A binder for the Hpt domain-containing protein from Kiloniella has a mixed chemical problem to solve. The site spans several helices, where greasy methionine, leucine and valine side chains lie among serines and threonines, with a glutamate and a lysine nearby. Our binder, a nanobody, has to cover this surface while accommodating its polar groups.

The target sequence: MTNIPDETGMPIGSEEEYELMKSQIGDEVIVELIGMAPDTINTQIDKIKEGLSSGDSDLIYQAAHTIKGSASSMFALRLAENAKIMESHSKDLSAAGDYLPTLIQTTEETITWWNNKLSS

The starting nanobody, our first baseline: DVQLVESGGGLVQPGGSLRLSCAASGRDFKNITSGWFRQAPGKEREFVVAIIGDYIRDDAVSLEGRFTISRDNAKNTVYLQINSLRPEDTAVYYCASTDGFFLDFLNEEGGYAYWGQGTLVTVSS

The two are predicted to dock like this:
């Protein structure tokens, strides 16, 4: 059991923003983009792990920045905020390393939320 | 590290066509957002067109459908086909990319992590 507190206060995702974007770009497009999102986020998590292992703060920054933008675009409010926090830790490897479990947990919850959109 | 290299610019007569290329090196970009921007002399850099997955976002009103983006994933290369060129299309054209989803920011420079050096297109009468 993971007991990592949510310090952001954000809901996992925005139903209202999802429905608005769906109406603007169409069901098929939004489903395609959501279907691509888990692999995209997990690739960036792997880059953060790589940056922590090698001491590459810029890699951590860029990967966290990418998660933040992608999560925002896919209505994942909490993940976007968690990624912003990771981005702010990028020059402090100890802080970034300590925050990584929180980021991973929210990623898993967000992927579940996205997958529910695909199955409804 | 990711590097983008534009090519295909040059001098062209009005009414002509050019195909610009943007070759990416580095990590696999299958799930990347790619975009084209341009900067005319004395103007701010402006959005032209972007692609993410099969989704294409363009500024169709100002460009009248003359600019088409496409992608060759096997070559990690994005293309900009420019048709019916006009003198006002004279600009330095930049490709930009990120390995993330920036759906609401496709038309904004801040949505892109990587930028090429640019390729000059000159349309002269």
């Amino acid at each position: 059991m993971t007991n990592i507190p949510d310090e952001t206060g954000m809901p996992i995702g925005s139903e209202e923003e999802y429905e608005l974007m769906k109406s603007q770009i169409g069901d098929e497009v939004i489903v395609e983009l959501i279907g691509m999102a888990p692999d995209t986020i997990n690739t960036q998590i792997d880059k953060i792990k790589e940056g922590l292992s090698s001491g590459d703060s810029d890699l951590i920054y860029q990967a966290a920045h990418t998660i933040k933008g992608s999560a925002s675009s896919m209505f994942a409010l909490r993940l976007a905020e968690n990624a912003k926090i990771m981005e702010s830790h990028s020059k402090d490897l100890s802080a970034a390393g300590d925050y990584l479990p929180t980021l991973i947990q929210t990623t898993e919850e967000t992927i579940t939320w996205w997958n529910n959109k695909l199955s409804s | 590290d990711v590097q983008l290299v534009e090519s295909g610019g040059g001098l062209v007569q009005p009414g002509g066509s050019l195909r610009l290329s943007c070759a990416a090196s580095g990590r696999d970009f299958k799930n990347i957002t790619s975009g084209w921007f341009r900067q005319a002399p004395g103007k701010e850099r402006e959005f032209v067109v972007a692609i993410i997955g099969d989704y294409i976002r363009d500024d169709a009103v100002s460009l009248e459908g003359r600019f088409t983006i496409s992608r060759d994933n096997a070559k990690n290369t994005v293309y900009l086909q420019i048709n019916s060129l006009r003198p006002e299309d004279t600009a330095v054209y930049y490709c930009a990319s990120t390995d993330g989803f920036f759906l609401d920011f496709l038309n904004e420079e801040g949505g892109y992590a990587y930028w090429g050096q640019g390729t000059l297109v000159t349309v002269s009468s």

Residues are numbered sequentially along each chain, not by an antibody scheme. All structures and outcomes here are computed, and none is measured.

Q: Should aspartate 99 to glutamine be considered a predicted gain in binding?

A: No, it is predicted to lose binding. In the binder's CDR3 loop, Asp99 hydrogen-bonds to target Gln44 and forms a salt bridge with Lys47. Neutral glutamine cannot form that bridge, which may be why this design has no reliable pose.

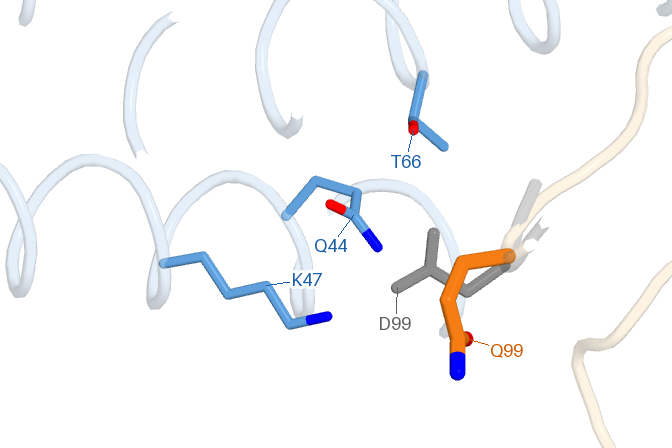
Aspartate 99 to glutamine near target Gln44 and Lys47, with the old side chain gray, the new one orange and target residues blue. In every panel, a dashed line is a polar contact in that particular model; some don't hold up in repeat predictions, and the text doesn't count them.

Q: Is modelled binding impaired by leucine 103 to glycine?

A: Yes, it is impaired. Leu103, also in CDR3, rests against target Met21 and Leu33 while its backbone hydrogen-bonds to Ser73. Glycine removes the greasy side chain, a likely anchor, and the binder's placement becomes uncertain.

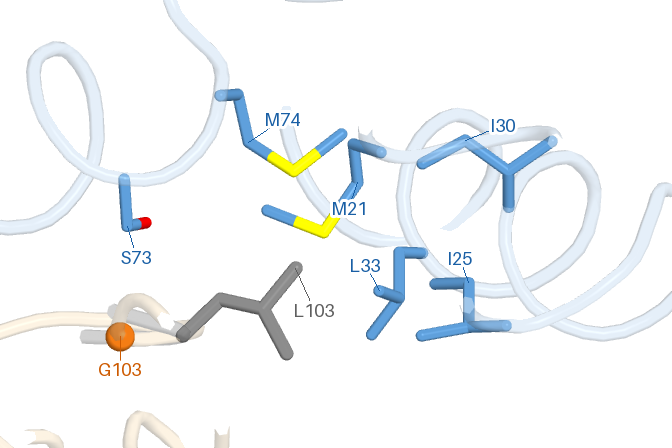
Leucine 103 to glycine beside target Met21, Leu33 and Ser73.

Q: Would leucine 103 to asparagine hurt the binder's predicted grip?

A: Yes, it would weaken it, and no convincing complex emerges. Asparagine is about leucine's size, but its polar amide is probably a poor partner for target Met21 and Leu33.

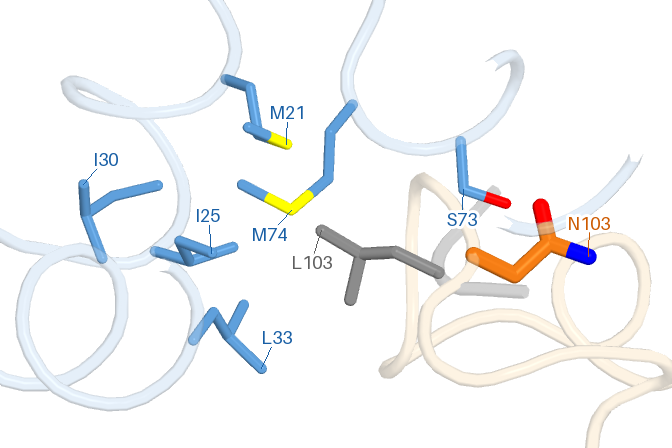
Leucine 103 to asparagine beside target Met21, Leu33 and Ser73.

Q: Does threonine 98 to histidine count as a computed gain?

A: Yes, a large one. Thr98 in CDR3 makes no consistent target contact, whereas histidine's larger ring lies against target Thr66. That extra reach plausibly outweighs the contact lost between binder Phe101 and target Leu33. His98 joins the baseline.

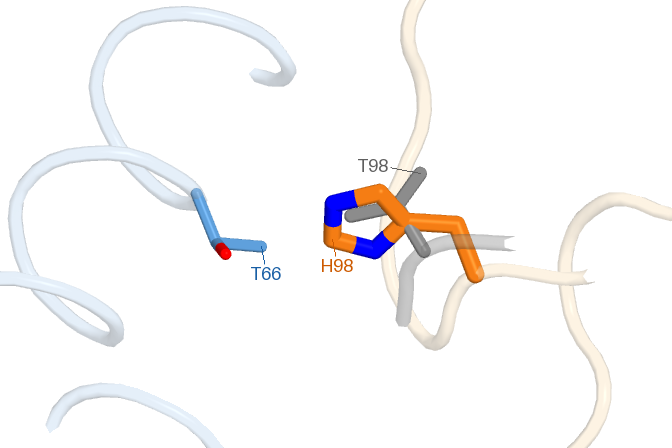
Threonine 98 to histidine beside target Thr66.

Q: Is predicted binding impaired by leucine 103 to glutamate?

A: Yes, severely. In the new baseline, Leu103 nestles among target Leu33, Ser73 and Met74. Glutamate leaves the pose unresolved, probably because burying a charge in such oily surroundings is costly.

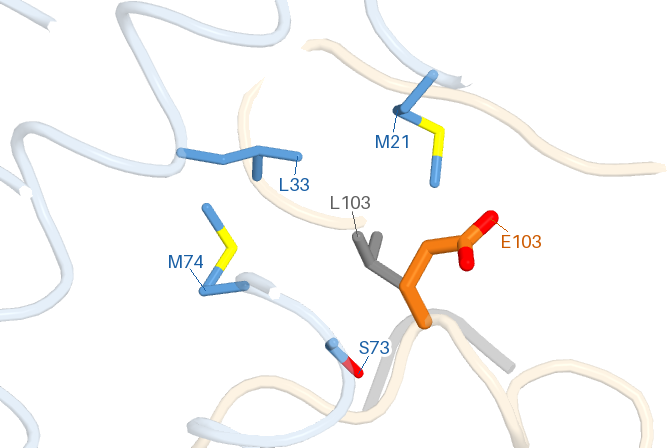
Leucine 103 to glutamate beside target Leu33, Ser73 and Met74.

Q: Would glycine 100 to alanine hurt the modelled grip?

A: No, binding should hold steady. Gly100 in CDR3 grazes target Thr40, Thr66 and Ser70, and alanine also brushes Gln44. Binder Ile32, Ile52 and Phe101 gain contacts with target Thr40, Met36 and Leu33, respectively. However, Phe101 loses its packing and backbone-to-backbone hydrogen bond with target Ser70, and Leu103 its packing against Ser73. These changes seem to cancel, and the baseline keeps glycine.

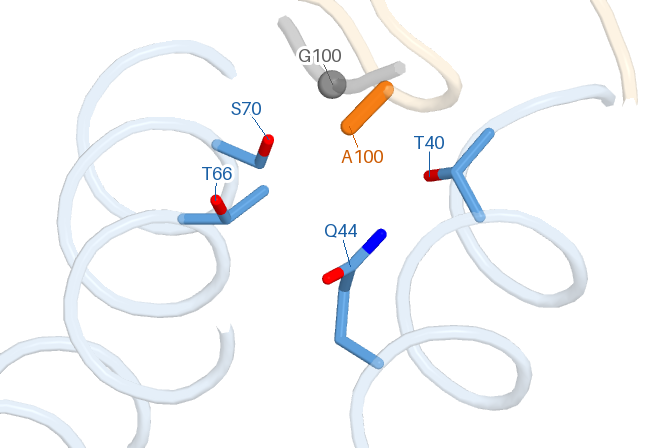
Glycine 100 to alanine among target Thr40, Gln44, Thr66 and Ser70.

Q: Should leucine 103 to threonine be considered a predicted gain?

A: No, it is a large loss, with no dependable pose. Shorter and partly polar, threonine presumably cannot replace leucine's hydrophobic contact with target Leu33 and Met74.

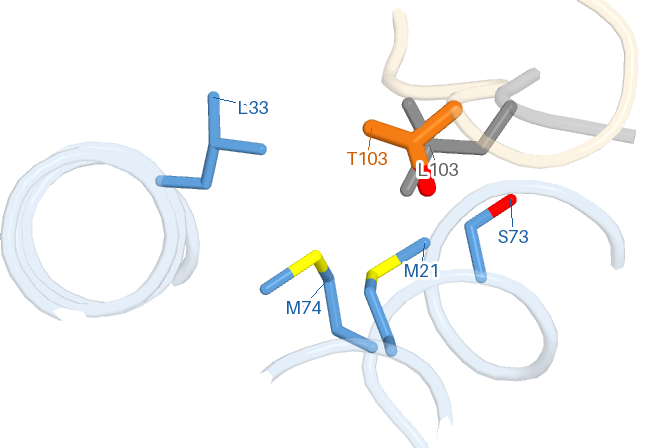
Leucine 103 to threonine beside target Leu33, Ser73 and Met74.

Q: Is computed binding impaired by phenylalanine 101 to valine?

A: Yes, it is impaired. Phe101 in CDR3 sits against target Met36, Ala37 and Ser70. Valine keeps a backbone hydrogen bond to Ser70 but trades that packing for Met74 alone. Neighboring binder residues pick up contacts, including a hydrogen bond from the Asp104 backbone to target Ser73, yet valine seems too short to fill the space.

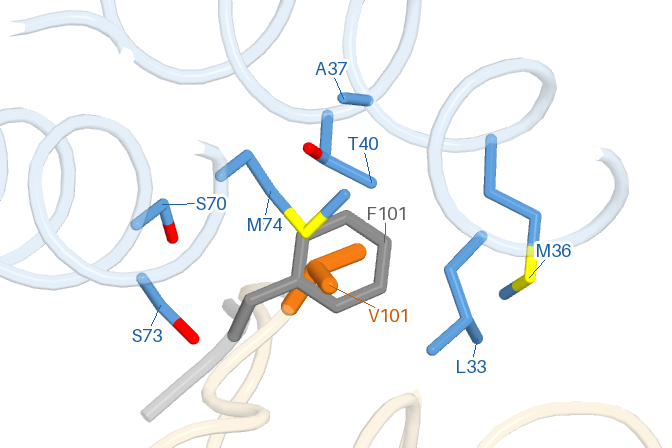
Phenylalanine 101 to valine among target Met36, Ala37, Ser70 and Met74.

Q: Would glycine 53 to tryptophan hurt the predicted grip?

A: Yes, it would weaken it greatly. Gly53 in the CDR2 loop only skims target Glu32 and Met36. With tryptophan the binder finds no settled position, suggesting that bulk either crowds the helix or distorts the loop.

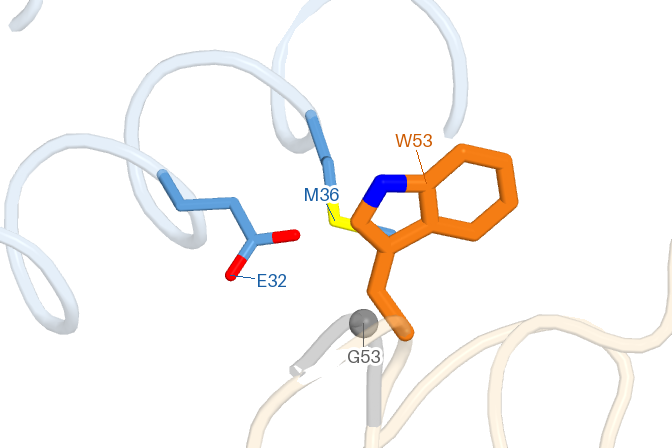
Glycine 53 to tryptophan, laid onto the baseline pose, beside target Glu32 and Met36.

Q: Does glycine 100 to valine qualify as a modelled gain?

A: No, it loses heavily, and the pose becomes doubtful. The gap by target Thr40, Thr66 and Ser70 accepts alanine's methyl group but apparently not a branched side chain.

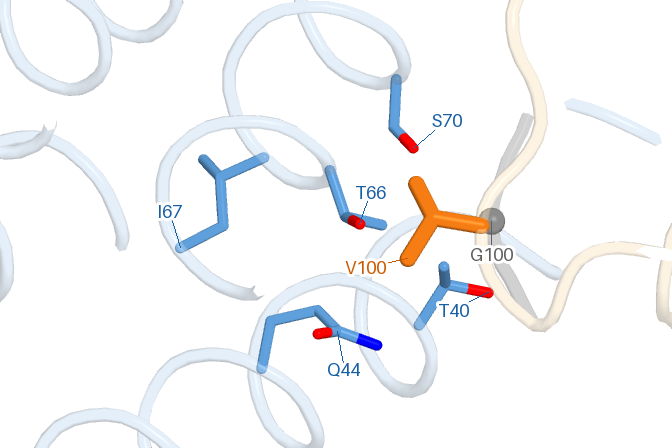
Glycine 100 to valine, laid onto the baseline pose, among target Thr40, Thr66 and Ser70.

Q: Is predicted binding impaired by aspartate 99 to serine?

A: Yes, sharply. Serine preserves the hydrogen bond to target Gln44, and binder Phe101 regains target Leu33, but the salt bridge to Lys47 disappears. Together with the glutamine design, this points to the negative charge as what matters.

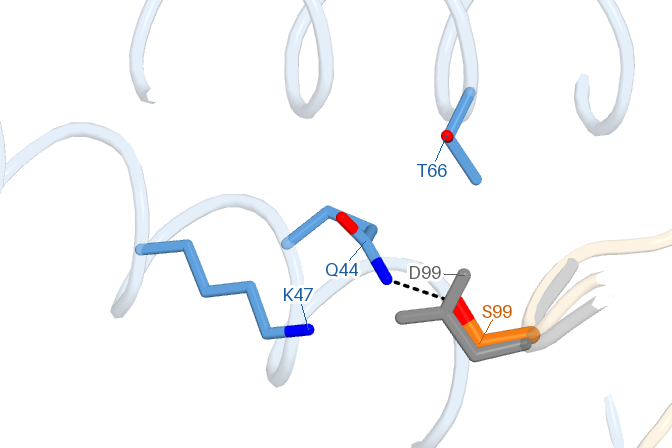
Aspartate 99 to serine near target Gln44 and Lys47.

Q: Would phenylalanine 102 to tryptophan hurt the computed grip?

A: Yes, it would weaken it a great deal. At this CDR3 position both rings lie against target His65, Thr66 and Gly69, and binder Leu103 even adds a contact with target Met21. The contacts do not explain the loss.

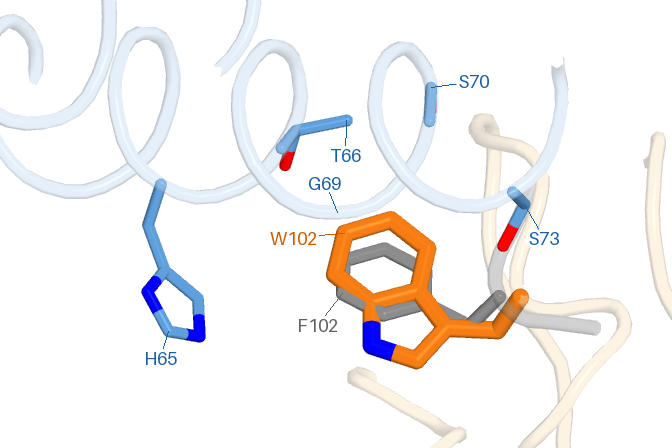
Phenylalanine 102 to tryptophan against target His65, Thr66 and Gly69.

Q: Should glycine 53 to leucine be considered a predicted gain?

A: No, it is a steep loss. Like tryptophan, leucine gives no trustworthy pose. Glycine's light touch on target Glu32 and Met36 may reflect a tight space, or a backbone shape that larger residues resist.

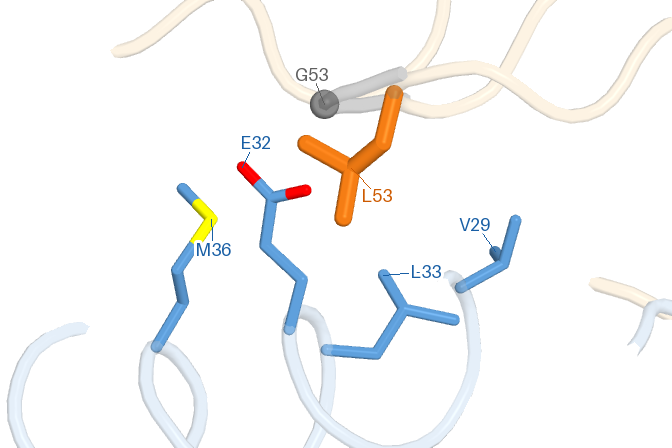
Glycine 53 to leucine beside target Glu32 and Met36.

Q: Is modelled binding impaired by glycine 100 to arginine?

A: Yes, badly, and the binder cannot be placed with confidence. Arginine probably overfills the gap by target Thr40, Thr66 and Ser70, and its positive charge near Lys47 may add to the penalty.

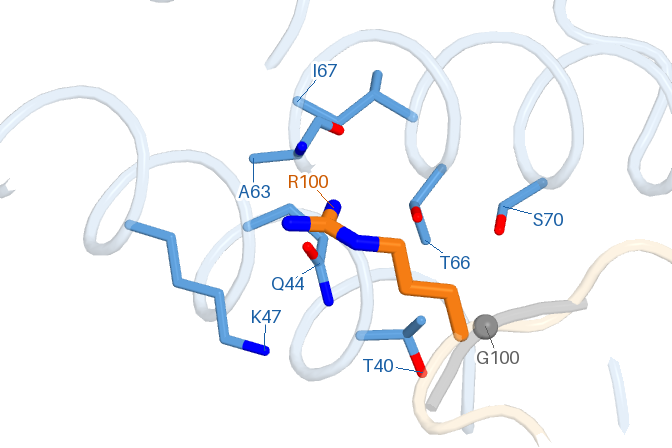
Glycine 100 to arginine, laid onto the baseline pose, among target Thr40, Lys47, Thr66 and Ser70.

Q: Would aspartate 54 to serine hurt the predicted grip?

A: No, it would improve it. Asp54 in CDR2 hydrogen-bonds through its backbone to target Glu32, but presses one negative charge close to another. Serine keeps the backbone bond and adds a side-chain hydrogen bond to Glu32, while binder Phe101 recovers target Leu33. Replacing repulsion with attraction likely explains the gain, and Ser54 joins His98 in the baseline.

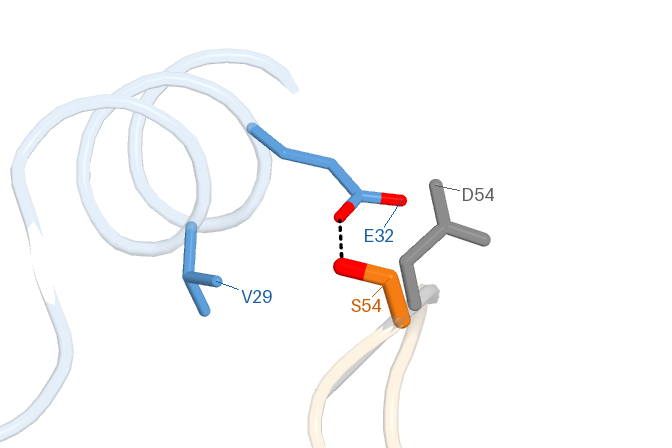
Aspartate 54 to serine beside target Val29 and Glu32.

Q: Does phenylalanine 101 to leucine count as a computed gain?

A: Yes, it gains binding. Leucine retains packing with target Met36, Ala37, Thr40 and Ser70, and backbone hydrogen bonds to Ser70 and Ser73. It swaps Leu33 for Met74 and gives up the backbone-to-backbone bond with Ser70. Binder Leu103 trades packing on target Ser73 for Met21, binder Asp104 gains a backbone hydrogen bond to Ser73, and binder Phe102 leaves target His65. Leucine seems to supply the reach valine lacks without needing a ring. Leu101 enters the baseline.

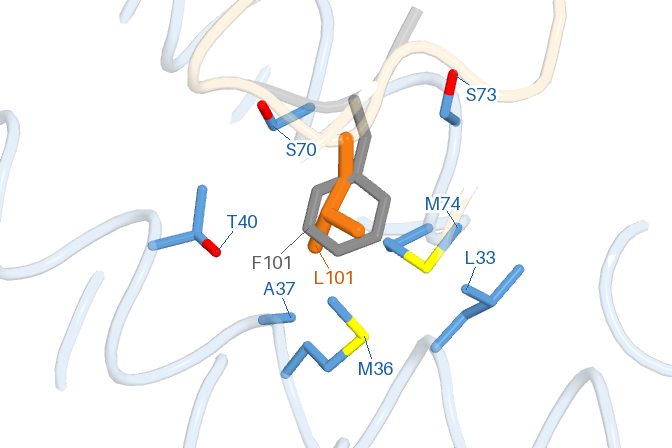
Phenylalanine 101 to leucine among target Met36, Ala37, Thr40, Ser70 and Met74.

The best design carries three substitutions: aspartate 54 to serine, threonine 98 to histidine and phenylalanine 101 to leucine. It has a confidently modelled interface and is predicted to bind far better than the starting nanobody.

Its sequence: DVQLVESGGGLVQPGGSLRLSCAASGRDFKNITSGWFRQAPGKEREFVVAIIGSYIRDDAVSLEGRFTISRDNAKNTVYLQINSLRPEDTAVYYCASHDGLFLDFLNEEGGYAYWGQGTLVTVSS

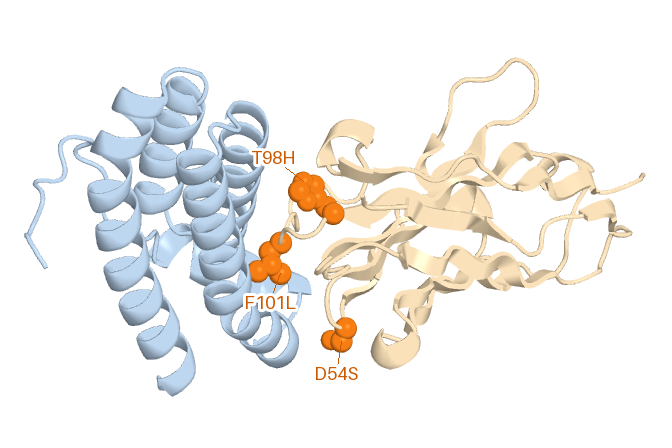
The final complex, with the target pale blue, the binder pale orange and the substituted side chains as orange spheres.

For this target, the predictions favor a hydrophobic center in CDR3. Binder Leu101 covers target Met36, Ala37 and Met74, Leu103 meets Met21, Leu33 and Met74, and backbone hydrogen bonds secure the loop to Ser70 and Ser73. Binder Phe102 lies over target Thr66 and Gly69, with His98 also reaching Thr66. Binder Ile32, Ile52 and Tyr55 extend the coverage to target Met36, Leu33, Ile25 and Val29, though no design here tests them.

Around that center, the predictions favor a negative charge at binder position 99 facing target Lys47, and a neutral hydrogen-bond donor at 54 facing target Glu32. In the binder, they disfavor bulk at 53, anything beyond alanine at 100, a side chain as short as valine at 101, tryptophan at 102, and glycine or polar residues at 103.